Substitutions in a minibinder against a DNA-binding protein

The target was a DNA-binding protein from Alphaproteobacteria.

Target sequence: MLSKPFMTTQEIAELLKVREPTVRSWIHHQELRAIRLGREFRVAVKDLEAFVNEHATRAPSSGRETKDG

Starting binder sequence: PSSLEEVLELLEELAEAVEEGKPKSVFEKYIKRLFRVAKKSPYSKILEIRLRIIEYAINQDADNDEIADLLRNLIRSVREMIEKEKAQ

Here is the predicted structure of the unmutated complex.
Amino acid sequence: MLSKPFMTTQEIAELLKVREPTVRSWIHHQELRAIRLGREFRVAVKDLEAFVNEHATRAPSSGRETKDG
Amino acid sequence: PSSLEEVLELLEELAEAVEEGKPKSVFEKYIKRLFRVAKKSPYSKILEIRLRIIEYAINQDADNDEIADLLRNLIRSVREMIEKEKAQ
């Protein structure tokens, strides 16, 4: 089902006011889900929203340091 | 009424408009008002980002169910922000 809109890394960078390499880093580290189309990435809007929601609520740095874990 | 309470009210009205199948221009009007009110909030940075995601979905003609889900998630987040301010 491809009824959902997809965004490019450049669109995401502009939307989030970050540099495009930062968006690519998130995809490379599998923090932001993306579909790879050749040399390009496409990110579903829903996946971007989930990423932003997770970083807004508990993410001083998603999963890097847990006190007991 | 706090800026977060105004944001919540506008989000709920937008969600109703989406569920009623109102034209896209109505959604755009609500989005404009939401950006204006969100700028007054101490949470303006995250609110603007999340509003831009919803605006993008509207501009790309996402299904109303998708737009409503995005709104529901943001509504939940704004309610949590309001509760945090009350609990200080």

All structures and binding effects described here were computed, and confirming them would take experiments.

The first trial made the substitution D65E, and predicted affinity stayed about the same. The binder's Asp65, on helix 4, had no lasting contact with the target, and neither did the slightly longer glutamate, which carried the same charge. The starting design remained the parent sequence, the best so far and the basis for the next trial.

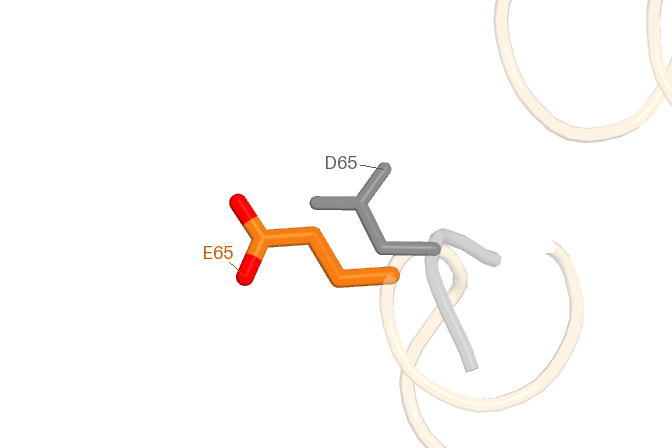
D65E is shown with the old side chain in gray and the new one in orange; target residues, blue in these close-ups, are too distant to appear here. Dashes in these pictures mark polar contacts in a single prediction; the text counts only contacts that most of the models share.

Trial 2 combined Y56I and A57K on helix 3, and predicted affinity decreased sharply. The binder's Tyr56 had hydrogen-bonded to the target's Glu11 and Phe6 backbone while resting against Met7, Glu11 and Val45. Its neighbor Ala57 had only grazed target Pro5 and Val45. The variant could not be placed reliably on the target. Isoleucine lacks tyrosine's ring and hydroxyl, and lysine needs much more room than alanine, so either substitution could have been responsible.

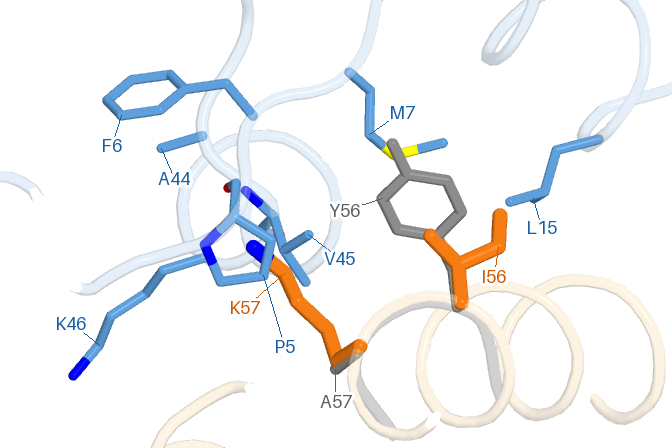
Y56I and A57K are overlaid on the parent's pose, beside target residues including Pro5, Phe6, Met7 and Val45.

With L70F in trial 3, predicted affinity increased. On binder helix 4, Leu70 had lain against the target's Val45 and Glu49; phenylalanine kept both and also reached Lys46. Lysine and glutamate have hydrocarbon stems beneath their charged tips, and the larger ring probably covered more of this nonpolar surface. Elsewhere, binder Asn73 gained contact with target Asn53, while binder Ile49 and Ile53 lost touch with target Leu16 and Leu15, respectively, and binder Tyr56 lost its hydrogen bond to target Glu11. L70F was carried into the parent sequence.

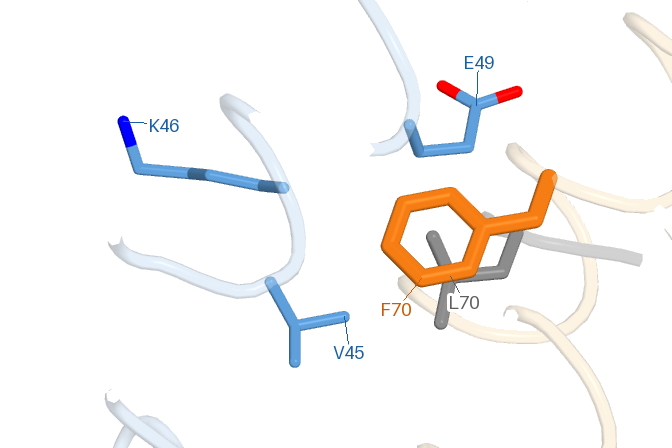
L70F is shown with the target's Val45, Lys46 and Glu49.

Trial 4, D69L, left predicted affinity essentially unchanged. Although adjacent to the binder's Phe70, neither aspartate nor leucine engaged the target. Successive residues in a helix point about a hundred degrees apart, so the neighbor of an interface residue can miss the target entirely. The substitution was not kept.

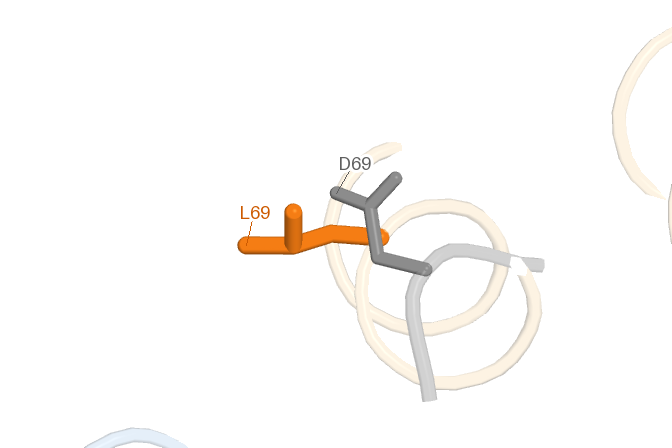
D69L is shown on the binder, with no target residue near enough to draw.

I46A and I53V came together in trial 5 and made no appreciable difference to predicted affinity. Both shortened side chains on binder helix 3. Alanine gave up the contact that Ile46 had made with target Ala56, whereas valine at position 53 still reached the target's Leu48, Glu49 and Val52. This suggested that the first contact was dispensable and that a smaller hydrophobic residue could serve at the second site. The parent sequence stayed as it was.

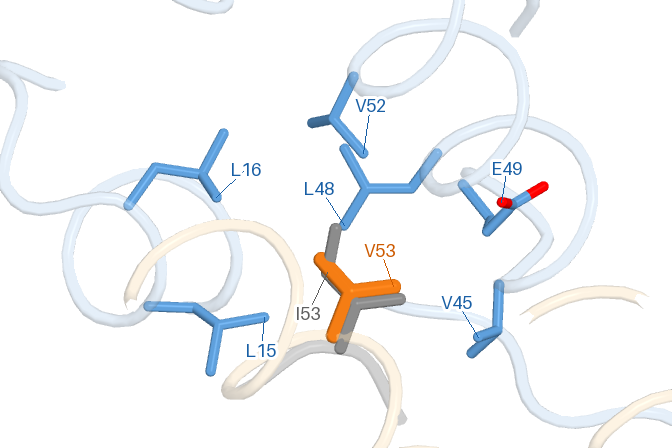
I53V is shown among the target's Leu15, Leu16, Val45, Leu48, Glu49 and Val52.

Trial 6 introduced S77D, and predicted affinity decreased. Ser77, on binder helix 4, had brushed the target's Asn53 and Thr57, and aspartate retained only a faint contact with Asn53. One turn away, binder Asn73 stopped packing against target Glu49 and Asn53. The added charge may have unsettled this edge of the interface, and the variant was set aside.

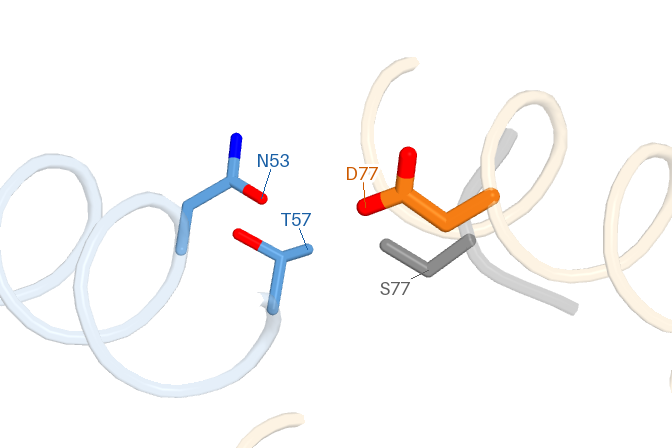
S77D is shown near the target's Asn53 and Thr57.

The pair R50H and Q60E, in trial 7, brought a large decrease in predicted affinity. On binder helix 3, Arg50 had formed a salt bridge with target Glu49, lain against Val52 and Asn53, and hydrogen-bonded to Asn53. Histidine, shorter and mostly uncharged, kept only the Val52 contact and the hydrogen bond. Binder Glu60 met target Pro5 as glutamine had. The contacts lost in trial 3 returned, while binder Asn73 parted from target Asn53. Losing the salt bridge was a plausible cause, but its effect could not be separated from that of the new charge at position 60.

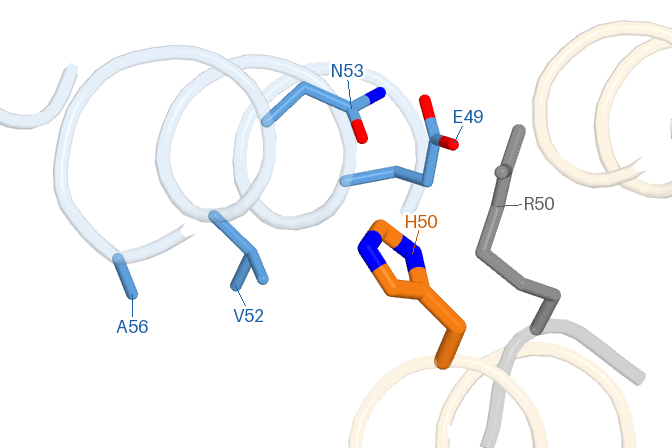
R50H is shown with the target's Glu49, Val52, Asn53 and Ala56.

Trial 8 paired E66M with S77D, and predicted affinity increased. Glu66, on binder helix 4, had only skimmed target Lys46, whereas methionine lay lightly along Ser3, Lys4, Pro5, Val45 and Lys46. Binder Asp77 made no persistent contact. The binder's Ala62 settled against target Pro5, and its Tyr56 regained the hydrogen bond to target Glu11 while leaving Val45; binder Asn73 lost the same packing as in trial 6. Because S77D alone had been unfavorable in the same parent sequence, the gain probably came from methionine, whose flexible, nonpolar chain may have suited the surface around target Pro5 and Val45. Both substitutions entered the parent sequence.

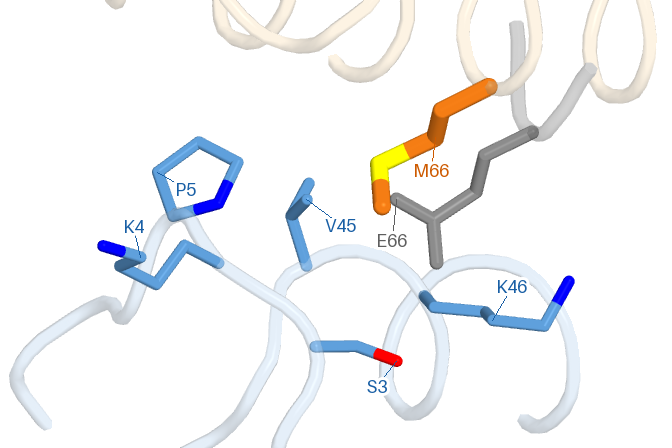
E66M is shown beside the target's Ser3, Lys4, Pro5, Val45 and Lys46.

After Q60A in trial 9, predicted affinity held roughly level. Alanine at this position on binder helix 3 rested against target Pro5, as glutamine had, so the contact apparently needed neither a long side chain nor an amide. The parent sequence retained Gln60.

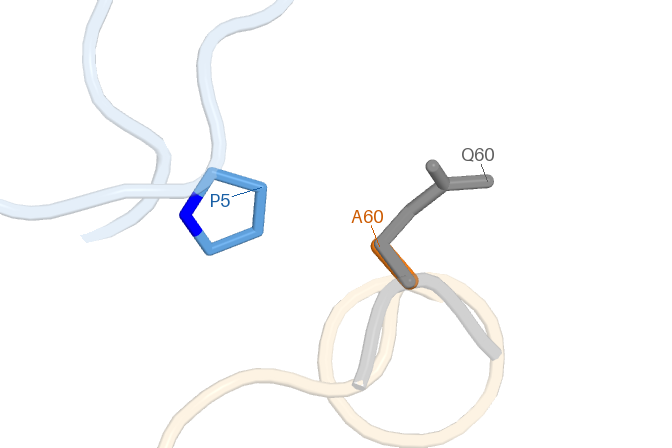
Q60A is shown next to the target's Pro5.

Trial 10 tested K22E with K29R, and predicted affinity scarcely moved. The binder's Lys22 sat in a loop and its Lys29 on helix 2, and neither position engaged the target before or after substitution. Even a charge reversal seemed to matter little away from the interface. Neither substitution was kept.

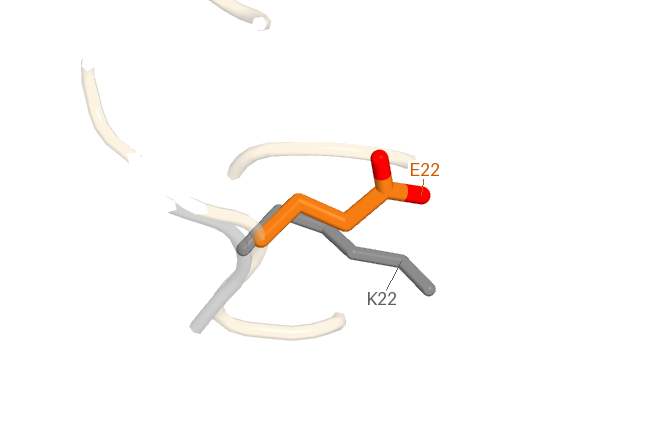
K22E is shown with no target residue within drawing range.

In trial 11, Q60I decreased predicted affinity. Isoleucine still touched target Pro5, but the binder shifted on the target. Binder Arg52 lost a hydrogen bond to the backbone of target Leu15, binder Ala62 left target Pro5, and binder Tyr56 exchanged its hydrogen bond to target Glu11 for contact with Val45. Since both glutamine and alanine had been accommodated, the difficulty may have been isoleucine's branch close to the backbone, which places bulk where neither of them does.

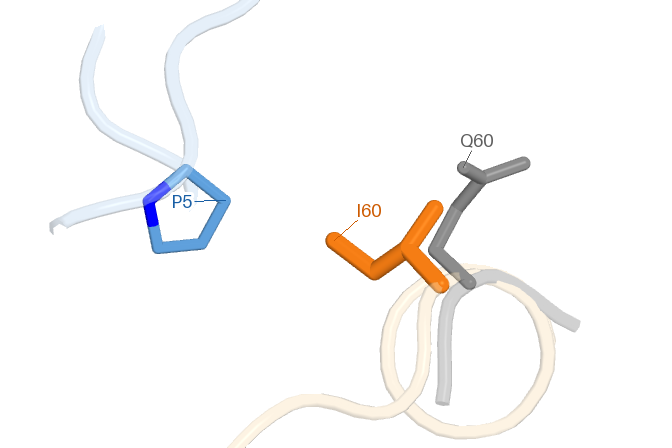
Q60I is shown with the target's Pro5.

Trial 12 joined I53K to Q60A, and predicted affinity decreased steeply. The binder's Ile53 had nestled among target Leu15, Leu48, Glu49 and Val52, and the variant had no dependable binding arrangement. Q60A alone had been neutral, which pointed to the lysine. Burying a charge in this mostly hydrophobic patch would mean stripping away its water, a cost that nearby target Glu49 apparently could not repay.

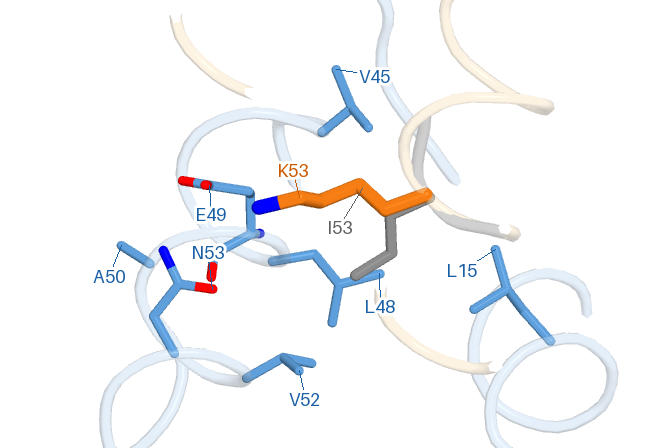
I53K is overlaid on the parent's pose, among target residues including Leu15, Leu48, Glu49 and Val52.

A62V and M66F, in trial 13, produced a large decrease in predicted affinity. The binder's Ala62, in the loop between helices 3 and 4, had sat against target Pro5, which binder Met66 also brushed. The variant's position on the target was too uncertain to assign contacts. A branched valine or a rigid ring might have crowded this corner, but neither was tested alone.

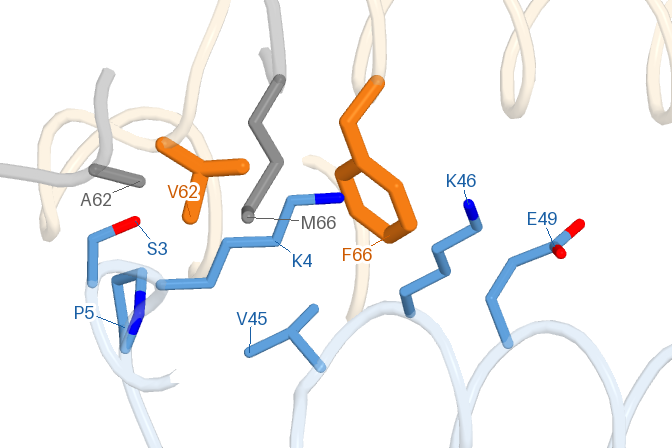
M66F and A62V are shown with the target's Ser3, Lys4, Pro5, Val45, Lys46 and Glu49.

When trial 14 introduced I46M and R50Y, predicted affinity decreased greatly. Methionine only grazed target Ala56, where binder Ile46 had made firmer contact. In this parent sequence, binder Arg50 simply hydrogen-bonded to target Asn53, whereas tyrosine bonded to both Glu49 and Asn53 and lay against them and Val52. The contacts did not explain the result, since position 50 looked better connected than before.

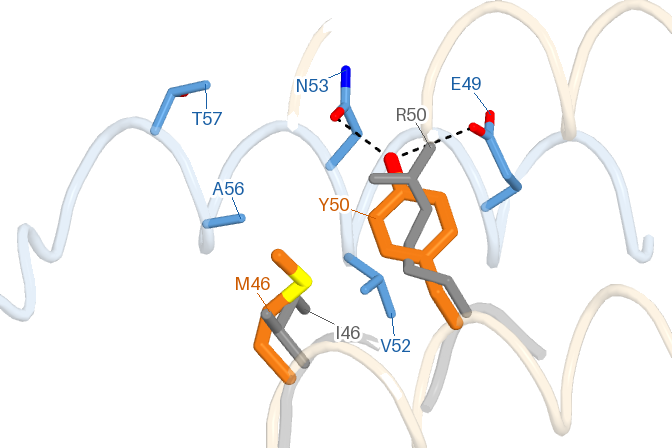
R50Y and I46M are shown with the target's Glu49, Val52, Asn53, Ala56 and Thr57.

Trial 15 made Y43D and M66S, and the decrease in predicted affinity was large. Tyr43, in a binder loop, had covered the target's Ala59 and Pro60, while binder Met66 had reached toward target Pro5 and Val45. No trustworthy complex emerged for the variant. Both substitutions replaced sizable nonpolar surfaces with short polar groups, so lost packing at either site could have contributed.

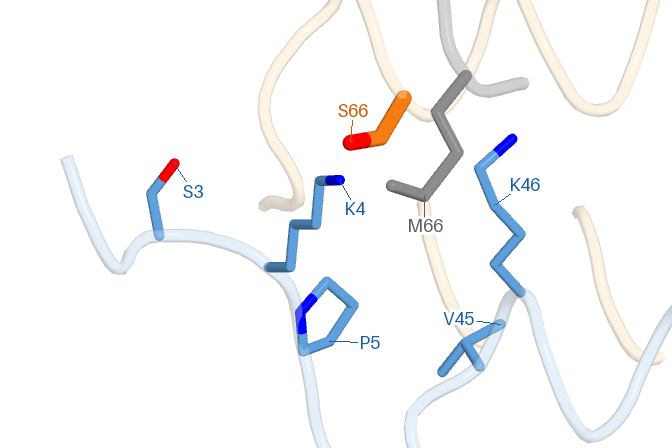
M66S is shown near the target's Ser3, Lys4, Pro5, Val45 and Lys46.

With R50P and R52F in trial 16, predicted affinity decreased sharply. Binder Arg50 had hydrogen-bonded to target Asn53. Binder Arg52 had bonded to the backbone of target Leu15 and lain along Leu15 and Lys17, despite sharing the lysine's positive charge. The variant's placement was unresolved. Proline lacks the backbone hydrogen that a helix relies on and may have distorted helix 3, while phenylalanine could not supply arginine's hydrogen bond. Either might have accounted for the loss.

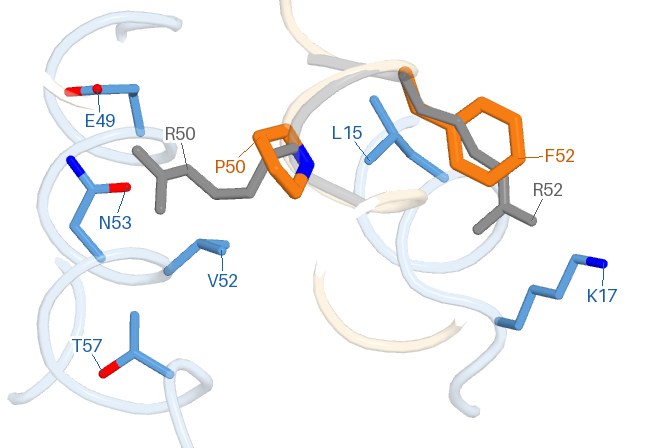
R52F and R50P are overlaid on the parent's pose, with the target's Leu15, Lys17, Glu49, Val52, Asn53 and Thr57.

Trial 17 combined I46A with Y56Q and greatly decreased predicted affinity. Alanine again lost contact with target Ala56. Binder Tyr56 had lain against target Met7 and Leu15 and hydrogen-bonded to Glu11, but glutamine kept only Met7. A new hydrogen bond from binder Gln60 to the target's Phe6 backbone did not compensate, nor did closer contact between binder Met66 and target Lys46. I46A had been tolerated in trial 5, making the missing tyrosine the likelier cause, although that trial had a different parent sequence and partner substitution.

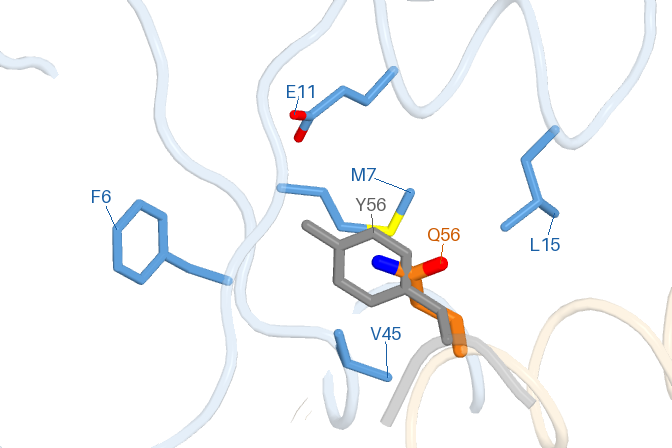
Y56Q is shown with the target's Phe6, Met7, Glu11, Leu15 and Val45.

The best design overall was the parent sequence established in trial 8, carrying L70F, E66M and S77D. Its predicted affinity was far higher than that of the starting design, and its interface was modelled with confidence.

Final binder sequence: PSSLEEVLELLEELAEAVEEGKPKSVFEKYIKRLFRVAKKSPYSKILEIRLRIIEYAINQDADNDMIADFLRNLIRDVREMIEKEKAQ

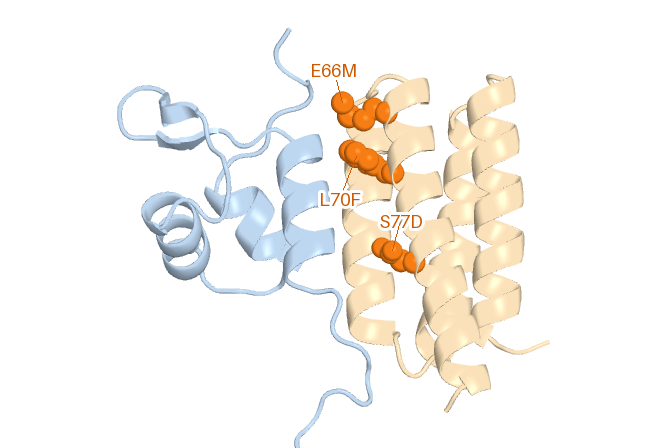
The final complex is shown with the target in pale blue, the binder in pale orange, and the side chains introduced by E66M, L70F and S77D as orange spheres.

Taken together, the predictions favored a binder that covered the target's nonpolar surface with helices 3 and 4. On helix 3, they favored a hydrophobic residue at position 53, isoleucine or apparently valine, facing target Leu48 and Val52, and a tyrosine at position 56, able both to pack against target Met7 and Leu15 and to bond to Glu11. On helix 4, they favored phenylalanine at 70, against target Val45, Lys46 and Glu49, and probably a flexible methionine at 66. The binder's Tyr43, Arg50, Arg52 and Ala62 appeared worth preserving, though each was changed only alongside another residue. Binder position 60 accepted glutamine or alanine, and the substitutions at 22, 29, 65 and 69, which did not engage the target, made little difference.

The predictions disfavored lysine at binder position 53, isoleucine at 60, and aspartate at 77 when introduced alone. With less certainty about the individual causes, they also weighed against removing the aromatic rings at 43 and 56, putting proline into helix 3, and enlarging positions 62 and 66 together beside the target's Pro5.